# Shaping an antibody around a target phenylalanine

A phenylalanine on a target helix lies where the two chains of an antibody Fv meet, touched by loops from both. The target is a putative signal transducing protein from Gudongella, possibly just one domain of it.

Target sequence: MDDKLELVALTEVENEFVLGIVTAILKDNGIPFIIKNKGSGGYMRIVTGSSPYGSSIMVEKSMLERARELITPLIEE

Starting antibody: VH: QVQLVQSGSELKKPGASVKVSCKASGYIFTDGVLHWVRQAPGQGLEWMGWIIARTGSPTYADDFKGRFVFSLDTSVSTAYLQISSLKAEDTAVYYCARDNLKKLIFGYWGQGTLVTVSS VL: DIVMTQSPLSLPVTPGEPASISCKSSQSYLSSEKLEKNLAWYLQKPGQSPQLLIYWASKRASGVPDRFSGSGSGTDFTLKISRVEAEDVGVYYCKQQNKQVAFGQGTKLEIK

Predicted structure:
């Protein structure tokens, strides 16, 4: 069953302000996510805040459509 | 077509509270982020924070953590700014503004609400 | 925290002459492209709410005359008015959105 845990990219975010908004919406709606910072070379820990090169917000594949419905009106034209 | 209409001016004594409203129309309210901006007389614009309309989740600038509370009533597409324990230094025009997260702009502003705090 | 520093803070101009306003961001670790996409200019005319002039550092908002132009890269941004008209008086603000929102102090443009 846990072999179905597949993380996929929800969106790419270059701005810390937008990142904060999107992650707040996901958290408040019970959608687990992780943030993959670009340019960090895969080492964790982070960086404080967002990466200067942007971030990818990853969600579990089964939650992707719900996550898109929540954030698309805010961040896409 | 997008409009933000704020409540009228307020005259208050120190120690009182005030609640400023910002009624939105012309867009789906829960698709937006609203910011609050303060402008003291003769001064510049000062960002106070935002509230996410879909979740009701506020974020405050550091100087506004405390006596300033953002809230919403989505049934009437209205955001609120409440200021408690008013001080003379709270005298200002308070604006709400809608964030266009696609372009990162405050494209629509309310007309402003003057709050005067005087003994 | 981001600090946006504008200069000059007061700008008296003769009508028909050019004007230039500088805005400098304290934020330096982002790429120039991201800093540009975070930068906007607003005009607050006397007695009015602020209105958008320029977004993404250089794009004019709808209805803004082409005598207004924005430029810049890195942390340094400039708003230029090629020929100032009486209707251009007011206070100009740069704004950047990153972790938080920051406005510059404002530049009051006046006809002298």
């Amino acid at each position: 069953m846990d072999d179905k845990l597949e993380l996929v990219a929800l969106t790419e975010v270059e701005n810390e302000f937008v990142l904060g908004i999107v992650t707040a919406i996901l958290k408040d709606n019970g959608i687990p996510f992780i943030i993959k910072n670009k340019g960090s070379g895969g080492y964790m820990r982070i960086v404080t805040g967002s990466s200067p090169y942007g971030s990818s917000i990853m969600v579990e594949k089964s939650m992707l459509e719900r996550a898109r419905e929540l954030i698309t009106p805010l961040i896409e034209e | 077509q997008v409009q933000l209409v704020q409540s009228g001016s307020e005259l208050k004594k120190p120690g009182a509270s005030v609640k400023v409203s910002c009624k939105a129309s012309g867009y789906i309210f829960t698709d937006g982020v609203l910011h609050w901006v303060r402008q003291a007389p003769g001064q510049g614009l000062e960002w106070m924070g935002w509230i996410i309309a879909r979740t009701g989740s506020p974020t405050y600038a550091d100087d506004f953590k405390g006596r300033f509370v953002f809230s919403l009533d989505t049934s009437v597409s209205t955001a609120y700014l409440q200021i408690s324990s008013l001080k003379a230094e709270d005298t200002a025009v308070y604006y709400c503004a809608r964030d266009n997260l696609k372009k990162l702009i405050f494209g629509y502003w309310g007309q402003g609400t003057l709050v005067t705090v005087s003994s | 925290d981001i600090v946006m520093t504008q200069s000059p803070l007061s700008l008296p101009v003769t009508p028909g002459e050019p004007a230039s306003i500088s805005c400098k961001s304290s934020q330096s670790y982002l790429s120039s492209e991201k800093l540009e996409k975070n930068l906007a200019w607003y005009l607050q005319k006397p007695g009015q709410s602020p209105q958008l002039l320029i977004y993404w550092a250089s794009k004019r908002a709808s209805g803004v005359p082409d005598r207004f132009s924005g430029s810049g890269s890195g942390t340094d941004f400039t708003l230029k008015i090629s020929r100032v008209e009486a209707e251009d008086v007011g206070v100009y603000y740069c704004k950047q959105q990153n972790k938080q929102v920051a406005f510059g102090q404002g530049t009051k443009l006046e006809i002298k």

Every structure and binding effect here comes from computation, with nothing measured. Numbering is sequential along each chain rather than following an antibody scheme. Antibody residues are labelled heavy-chain or light-chain, and unlabelled numbered residues belong to the target.

The phenylalanine, Phe17, adjoins a hydrophobic helical surface that includes Ile21, Ile25 and Leu74. On its other side lie the polar Glu14, Asn15 and Glu16. Each mutant is built from and compared with the best design so far, called the reference.

## Mutant 1

Light-chain Ala57, in CDR-L2, has no stable contact with the target. Does A57G improve or worsen predicted binding?

Result: Neither; it looks neutral, and the reference stays. Glycine makes no stable contact either, so the lost methyl group probably contributes little.

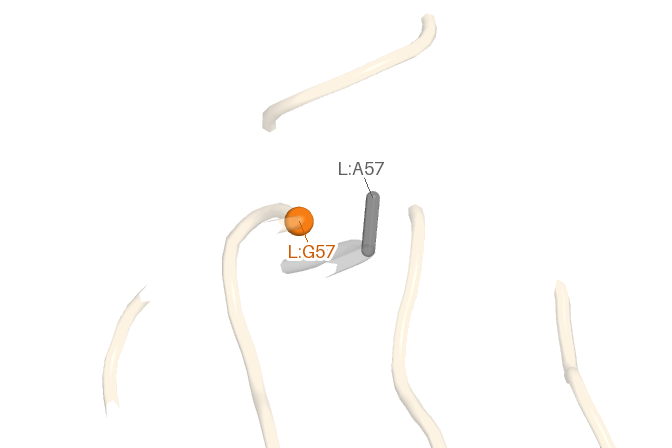
Light-chain A57G, with the old side chain gray and the new orange; target residues, blue in close-ups, are too distant to be drawn here. Only one of the repeated predictions is pictured each time, with dashes for its possible hydrogen bonds; the text counts only contacts that most of the models share.

## Mutant 2

Heavy-chain Ser57, in CDR-H2, grazes Asp28. How does S57K compare with the reference?

Result: It probably matches the reference and is not kept. Lysine could in principle pair with the aspartate, but it settles on no target residue.

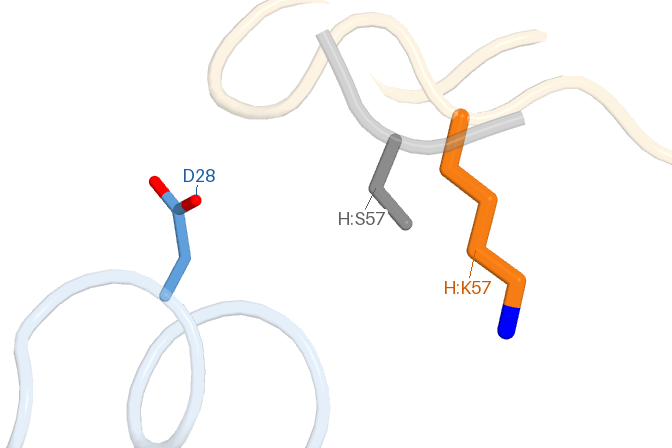
Heavy-chain S57K with target Asp28.

## Mutant 3

Heavy-chain Gly32 (CDR-H1) brushes Leu74, and heavy-chain Leu101 (CDR-H3) rests against Phe17, Ile21 and Leu74. Light-chain Lys34 (CDR-L1) lies against Glu14, Pro52 and Tyr53. Gain, loss or no change from G32A, L101M and K34Q together?

Result: A predicted gain, and this becomes the reference. Alanine still only brushes Leu74, while methionine keeps leucine's partners and adds Val18. Glutamine leaves Tyr53, keeps Pro52 and hydrogen-bonds to the Glu14 backbone. Flexible methionine may fit the hydrophobic surface better, and glutamine may secure the polar edge, but their contributions cannot be separated.

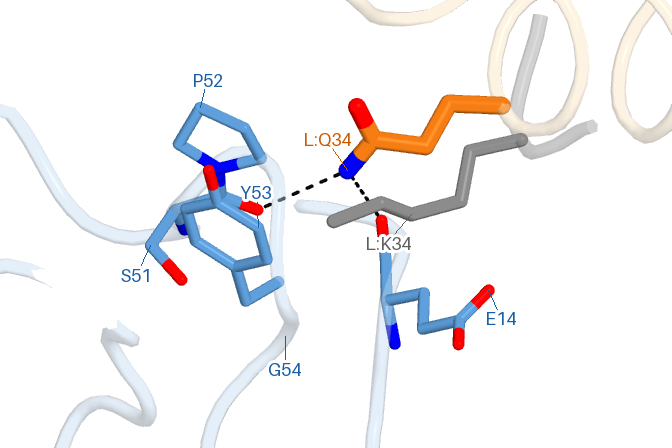
Light-chain K34Q with target Glu14, Ser51, Pro52 and Tyr53.

## Mutant 4

Heavy-chain Val33 touches Ile21, heavy-chain Trp50 covers Phe17 and Ile21, and heavy-chain Leu104 meets Asn15. Is binding gained or reduced with V33M, W50L and L104N?

Result: Greatly reduced, by prediction, so the reference stands. The complex cannot be modelled reliably, leaving the new contacts unknown. Losing tryptophan's broad ring at the center of the site is a plausible cause, though either accompanying change could contribute.

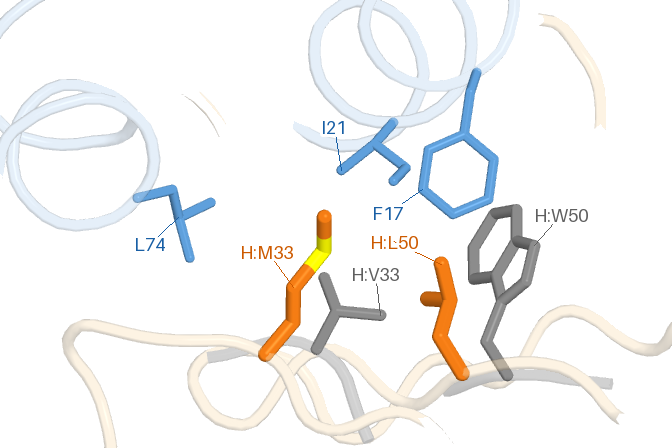
Heavy-chain V33M and W50L with target Phe17, Ile21 and Leu74.

## Mutant 5

Heavy-chain Thr55, in CDR-H2, sits against Ile25 and Asp28. Does T55I improve or worsen predicted binding?

Result: It improves it, and the change is carried forward. Isoleucine retains those neighbors and also reaches Ala24. A larger, nonpolar side chain probably covers this hydrophobic stretch of helix better than threonine with its hydroxyl.

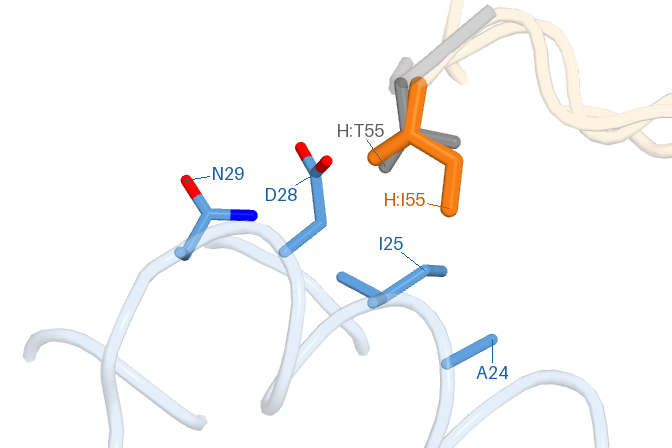
Heavy-chain T55I with target Ala24, Ile25, Asp28 and Asn29.

## Mutant 6

Heavy-chain Ile55 touches Ala24, Ile25 and Asp28, and heavy-chain Met101 touches Phe17, Val18, Ile21 and Leu74. Light-chain Tyr29, initially hydrogen-bonded to Glu16, now has no stable partner. How does a mutant with I55T, M101L and Y29F fare?

Result: It probably underperforms the reference by a wide margin and is dropped. The reversions give up Ala24 and Val18, and the new phenylalanine stays unengaged. Light-chain Asn98 trades a hydrogen bond to Glu16 for a backbone bond with Phe17. Reduced hydrophobic coverage is a likely cause, consistent with mutant 5.

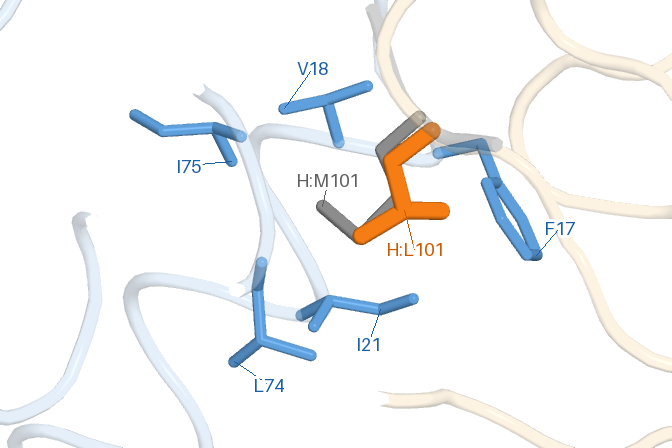
Heavy-chain M101L with target Phe17, Val18, Ile21 and Leu74.

## Mutant 7

Heavy-chain Lys102 skims Ile75 and Glu77. In CDR-L3, light-chain Gln97 touches Phe17 and bonds to Asn15 through its own backbone, while light-chain Asn98 hydrogen-bonds to Glu16. Gain, loss or no change from K102W, Q97Y and N98I?

Result: A large predicted loss, and none is kept. No trustworthy binding arrangement emerges. The bulky rings may crowd the interface, and isoleucine cannot form side-chain hydrogen bonds, but no single cause is established.

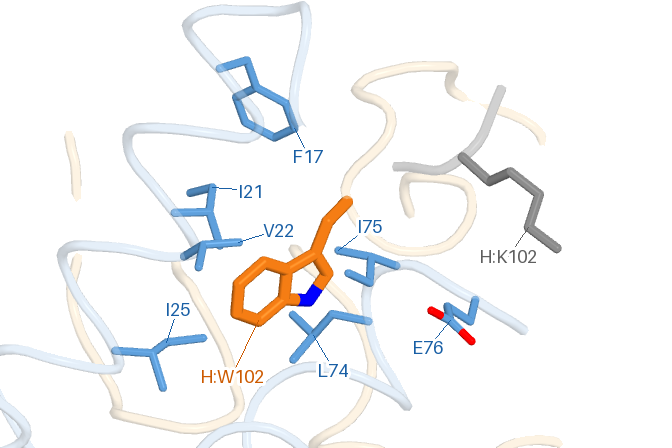
Heavy-chain K102W laid onto the reference's pose, with target residues including Phe17, Ile21, Leu74 and Ile75.

## Mutant 8

Heavy-chain Ile55 and Met101 cover the helical surface, including Ala24 and Val18. Light-chain Gln34 touches Pro52 and now bonds to the backbones of Glu14 and Ser51. Is binding gained or reduced with I55T, M101L and Q34K?

Result: Predicted binding is sharply reduced, and the reference holds. The Ala24 and Val18 contacts disappear again. Lysine keeps the Ser51 bond but only rests against Glu14, and light-chain Lys37 loses its salt bridge to that glutamate. Both the hydrophobic and polar regions appear to suffer.

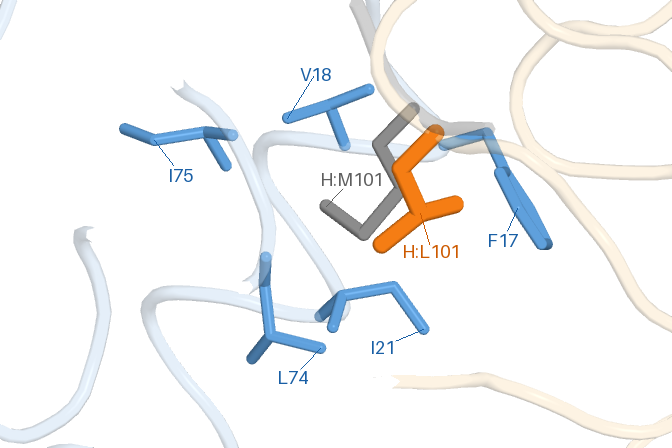
Heavy-chain M101L among target Phe17, Val18, Ile21, Leu74 and Ile75.

## Mutant 9

Heavy-chain Asp31 leans on Pro73, heavy-chain Leu104 meets Asn15, and light-chain Tyr29 has no lasting contact. Do D31A, L104Y and Y29V improve or worsen predicted binding?

Result: They worsen it greatly and are discarded. Alanine keeps Pro73, valine grazes Pro52, and the new tyrosine reaches Asn15 and Val18. However, heavy-chain Met101 loses Phe17, and light-chain Asn98 loses packing and a hydrogen bond with Glu16. The larger ring may disturb its neighbors' fit.

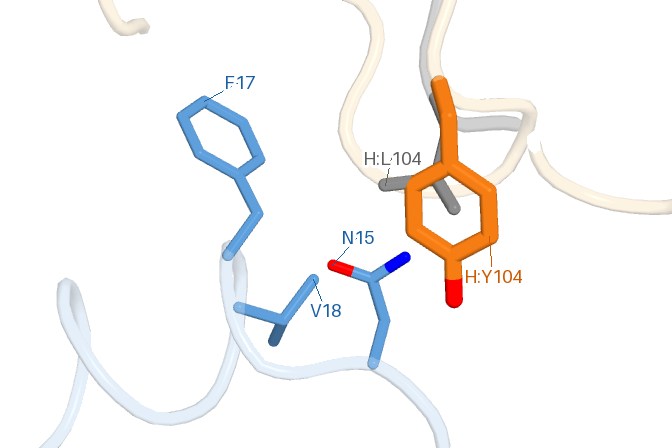
Heavy-chain L104Y with target Asn15, Phe17 and Val18.

## Mutant 10

Heavy-chain Asp31 touches Pro73, heavy-chain Ile52 (CDR-H2) spans Ile21 and Ile25, and light-chain Leu30 has no stable partner. How do D31P, I52M and L30A affect the binder?

Result: The mutant probably falls far below the reference and is set aside. Proline keeps Pro73 and alanine stays unengaged, but methionine exchanges Ile21 for Leu74. Heavy-chain Gly56 gains a backbone bond to Asp28, while heavy-chain Ile55 loses Asp28 and heavy-chain Asp99 loses Phe17. This suggests a less favorable seating on the helix, though proline may also strain CDR-H1.

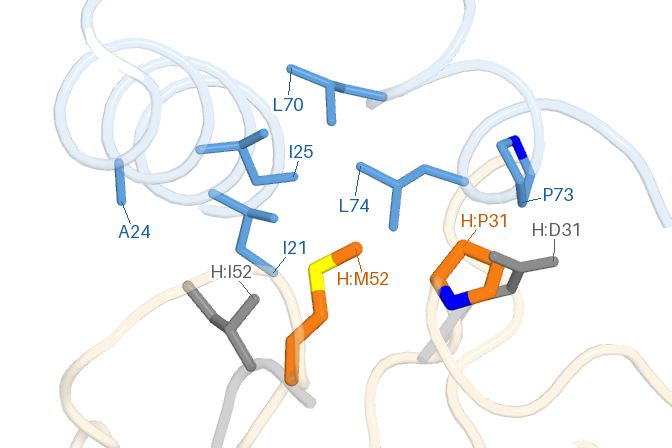
Heavy-chain I52M and D31P with target Ile21, Ile25, Pro73 and Leu74.

## Mutant 11

Heavy-chain Ala32 brushes Leu74, light-chain Glu33 lacks a stable contact, and light-chain Gln34 bonds to the Glu14 and Ser51 backbones. Gain, loss or no change from A32G, E33D and Q34I?

Result: A large predicted loss, leaving the reference in place. Glycine still brushes Leu74. Isoleucine touches Glu14 and Tyr53 without glutamine's hydrogen bonds, and aspartate puts a negative charge near Glu14. Lost bonds and repulsion probably outweigh new bonding between light-chain Ser31 and the Pro52 backbone.

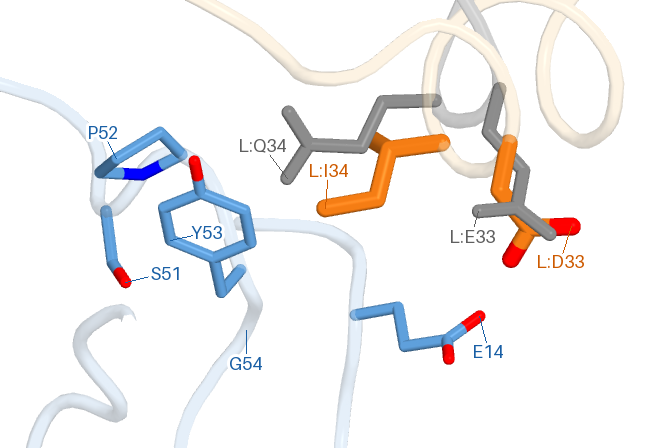
Light-chain Q34I and E33D with target Glu14, Ser51, Pro52 and Tyr53.

## Mutant 12

Heavy-chain Ile52 spans Ile21 and Ile25, light-chain Leu30 is unengaged, and light-chain Ser31 just reaches Pro52. Is binding gained or reduced with I52L, L30I and S31V?

Result: Reduced in the prediction, so none is retained. The new light-chain isoleucine and valine meet Ser50 and Pro52, respectively. Leucine, like methionine in mutant 10, swaps Ile21 for Leu74, with the same shifts around Asp28 and Phe17. The repetition suggests that isoleucine's branching near the backbone suits heavy-chain position 52, although neither replacement is tested alone.

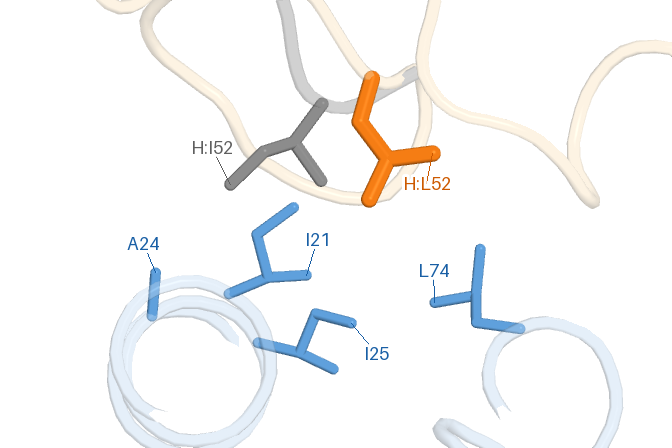
Heavy-chain I52L with target Ile21, Ala24, Ile25 and Leu74.

## Mutant 13

Heavy-chain Asp31 meets Pro73, heavy-chain Asp99 meets Phe17, and light-chain Asn98 hydrogen-bonds to Glu16. Do D31F, D99E and N98T improve or worsen predicted binding?

Result: They worsen it, and the reference remains. Phenylalanine and glutamate keep their predecessors' partners, while threonine leaves Glu16 for a backbone-to-backbone bond with Phe17. Heavy-chain Met101 loses Phe17, and heavy-chain Arg54 loses its bond to the Leu70 backbone. Several small displacements may add up.

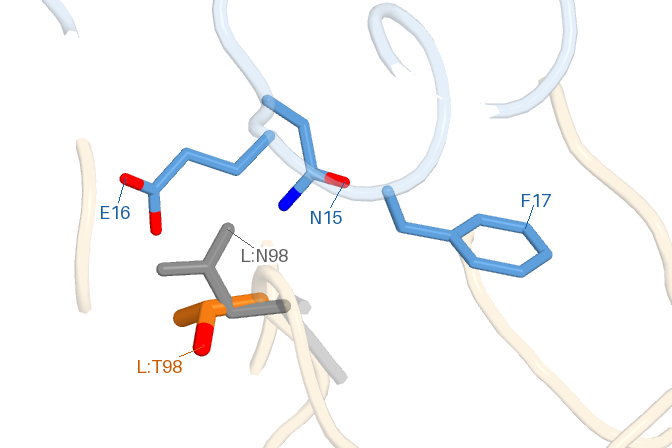
Light-chain N98T with target Asn15, Glu16 and Phe17.

## Mutant 14

Heavy-chain Leu104, in CDR-H3, lies against Asn15. How does L104Y alone compare with the reference?

Result: It probably underperforms the reference and is not kept. Tyrosine adds Val18, heavy-chain Lys102 settles against Ile75 and Glu77, and light-chain Asn38 bonds to Asn15. Yet heavy-chain Met101 loses Phe17, as in mutant 9. The extra contacts apparently fail to repay a poorer fit at the center.

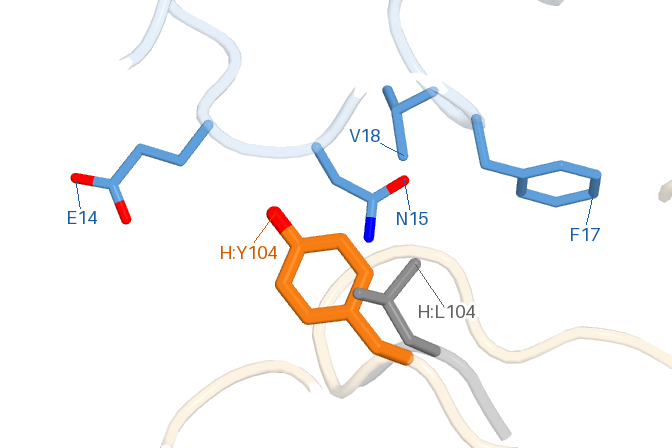
Heavy-chain L104Y with target Glu14, Asn15, Phe17 and Val18.

## Mutant 15

Heavy-chain Arg54, in CDR-H2, touches Leu70 and hydrogen-bonds to its backbone. Heavy-chain Gly107 and light-chain Leu30 have no stable target contacts. Gain, loss or no change from R54K, G107P and L30E?

Result: A predicted gain, making this the new reference. Lysine gives up the hydrogen bond but lies against Ile25, Leu70 and Leu74, probably using its hydrocarbon stem. Proline and glutamate remain unengaged, though proline might stiffen CDR-H3. No change can take sole credit. Light-chain Asn98 loses its bond to the Glu16 side chain, so that bond appears dispensable.

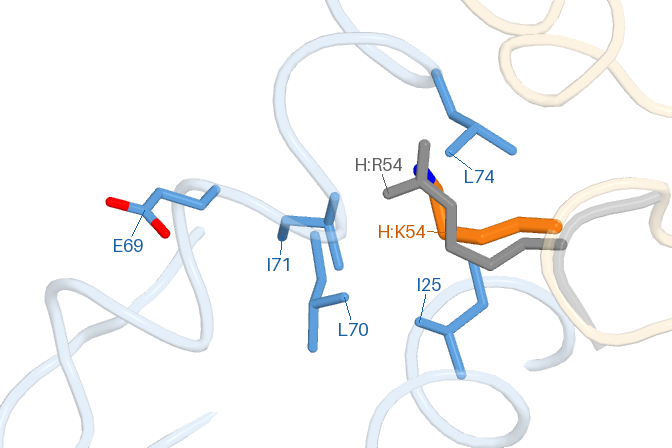
Heavy-chain R54K with target Ile25, Leu70 and Leu74.

## Mutant 16

Light-chain Gln97 touches Phe17 and bonds through its backbone to Asn15, while light-chain Tyr29 and Gln100 have no lasting contacts. Is binding gained or reduced with Y29D, Q97T and Q100M?

Result: Neither; predicted binding is essentially unchanged, and the reference stays. Aspartate and methionine find no partners. Threonine preserves glutamine's contacts, plausibly because a backbone bond does not require a particular side chain.

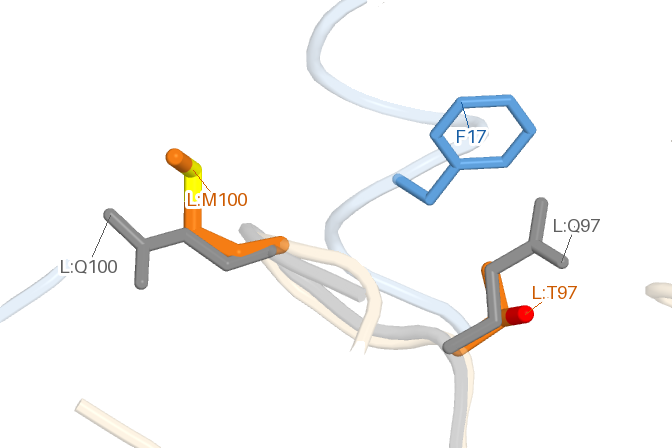
Light-chain Q97T and Q100M with target Phe17.

## Mutant 17

Heavy-chain Ser57 and light-chain Tyr29 now lack stable contacts, while light-chain Gln97 engages Asn15 and Phe17. Do S57K, Y29D and Q97T improve or worsen predicted binding?

Result: Neither; they look neutral and are not adopted. Threonine again preserves the contacts, and lysine and aspartate stay unengaged. Heavy-chain Met101 gains Ile75 while light-chain Glu30 approaches the like-charged Glu16, effects that may be minor or may cancel.

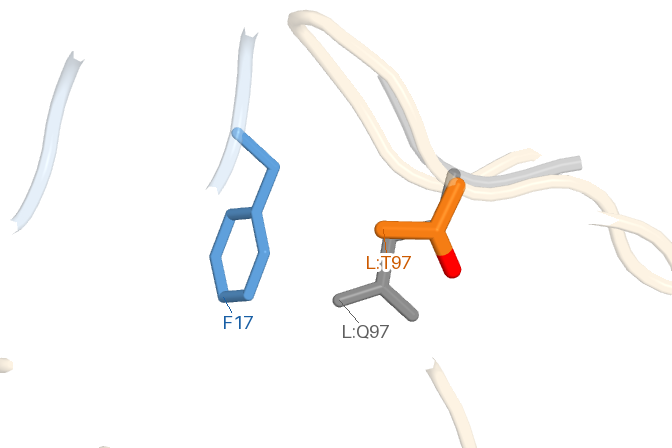
Light-chain Q97T with target Phe17.

## What this target wants from a binder

Mutant 15 is the best design, predicted to be far better than the start and to have a confidently modelled interface. It carries heavy-chain G32A, R54K, T55I, L101M and G107P, with light-chain L30E and K34Q.

Final antibody: VH: QVQLVQSGSELKKPGASVKVSCKASGYIFTDAVLHWVRQAPGQGLEWMGWIIAKIGSPTYADDFKGRFVFSLDTSVSTAYLQISSLKAEDTAVYYCARDNMKKLIFPYWGQGTLVTVSS VL: DIVMTQSPLSLPVTPGEPASISCKSSQSYESSEQLEKNLAWYLQKPGQSPQLLIYWASKRASGVPDRFSGSGSGTDFTLKISRVEAEDVGVYYCKQQNKQVAFGQGTKLEIK

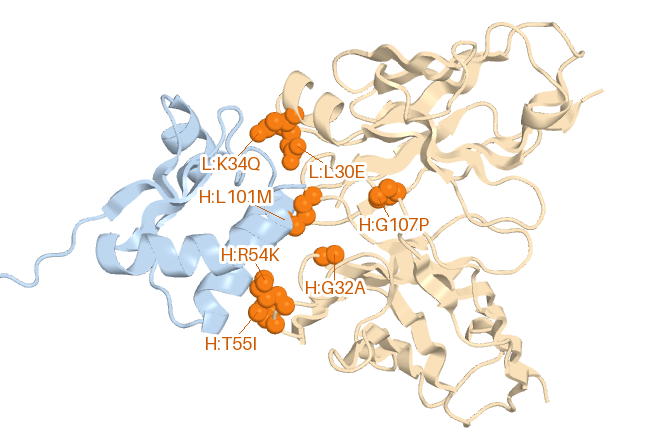
The final complex, with the target pale blue, the antibody pale orange and side chains that differ from the start as orange spheres.

The predictions favor closely fitted hydrophobic coverage of Phe17 and Ile21, supplied by a broad aromatic heavy-chain Trp50, a branched heavy-chain Ile52 and a flexible heavy-chain Met101. Heavy-chain Ile55 and the stem of heavy-chain Lys54 extend that coverage over Ala24, Ile25, Leu70 and Leu74. Among the retained changes, only heavy-chain T55I is supported in isolation.

At the polar edge, they favor hydrogen-bonding amides at light-chain positions 34 and 98, facing the target backbone, and a positive light-chain Lys37 beside Glu14. Light-chain position 97 accepts glutamine or threonine.

They disfavor tyrosine in place of heavy-chain Leu104. With less certainty, because the changes come in groups, they also argue against shrinking heavy-chain Trp50, reshaping heavy-chain Ile52, making light-chain position 34 or 98 hydrophobic, and placing negative charge near Glu14. Added contacts seem worthwhile only when the fit around Phe17 and Ile21 survives.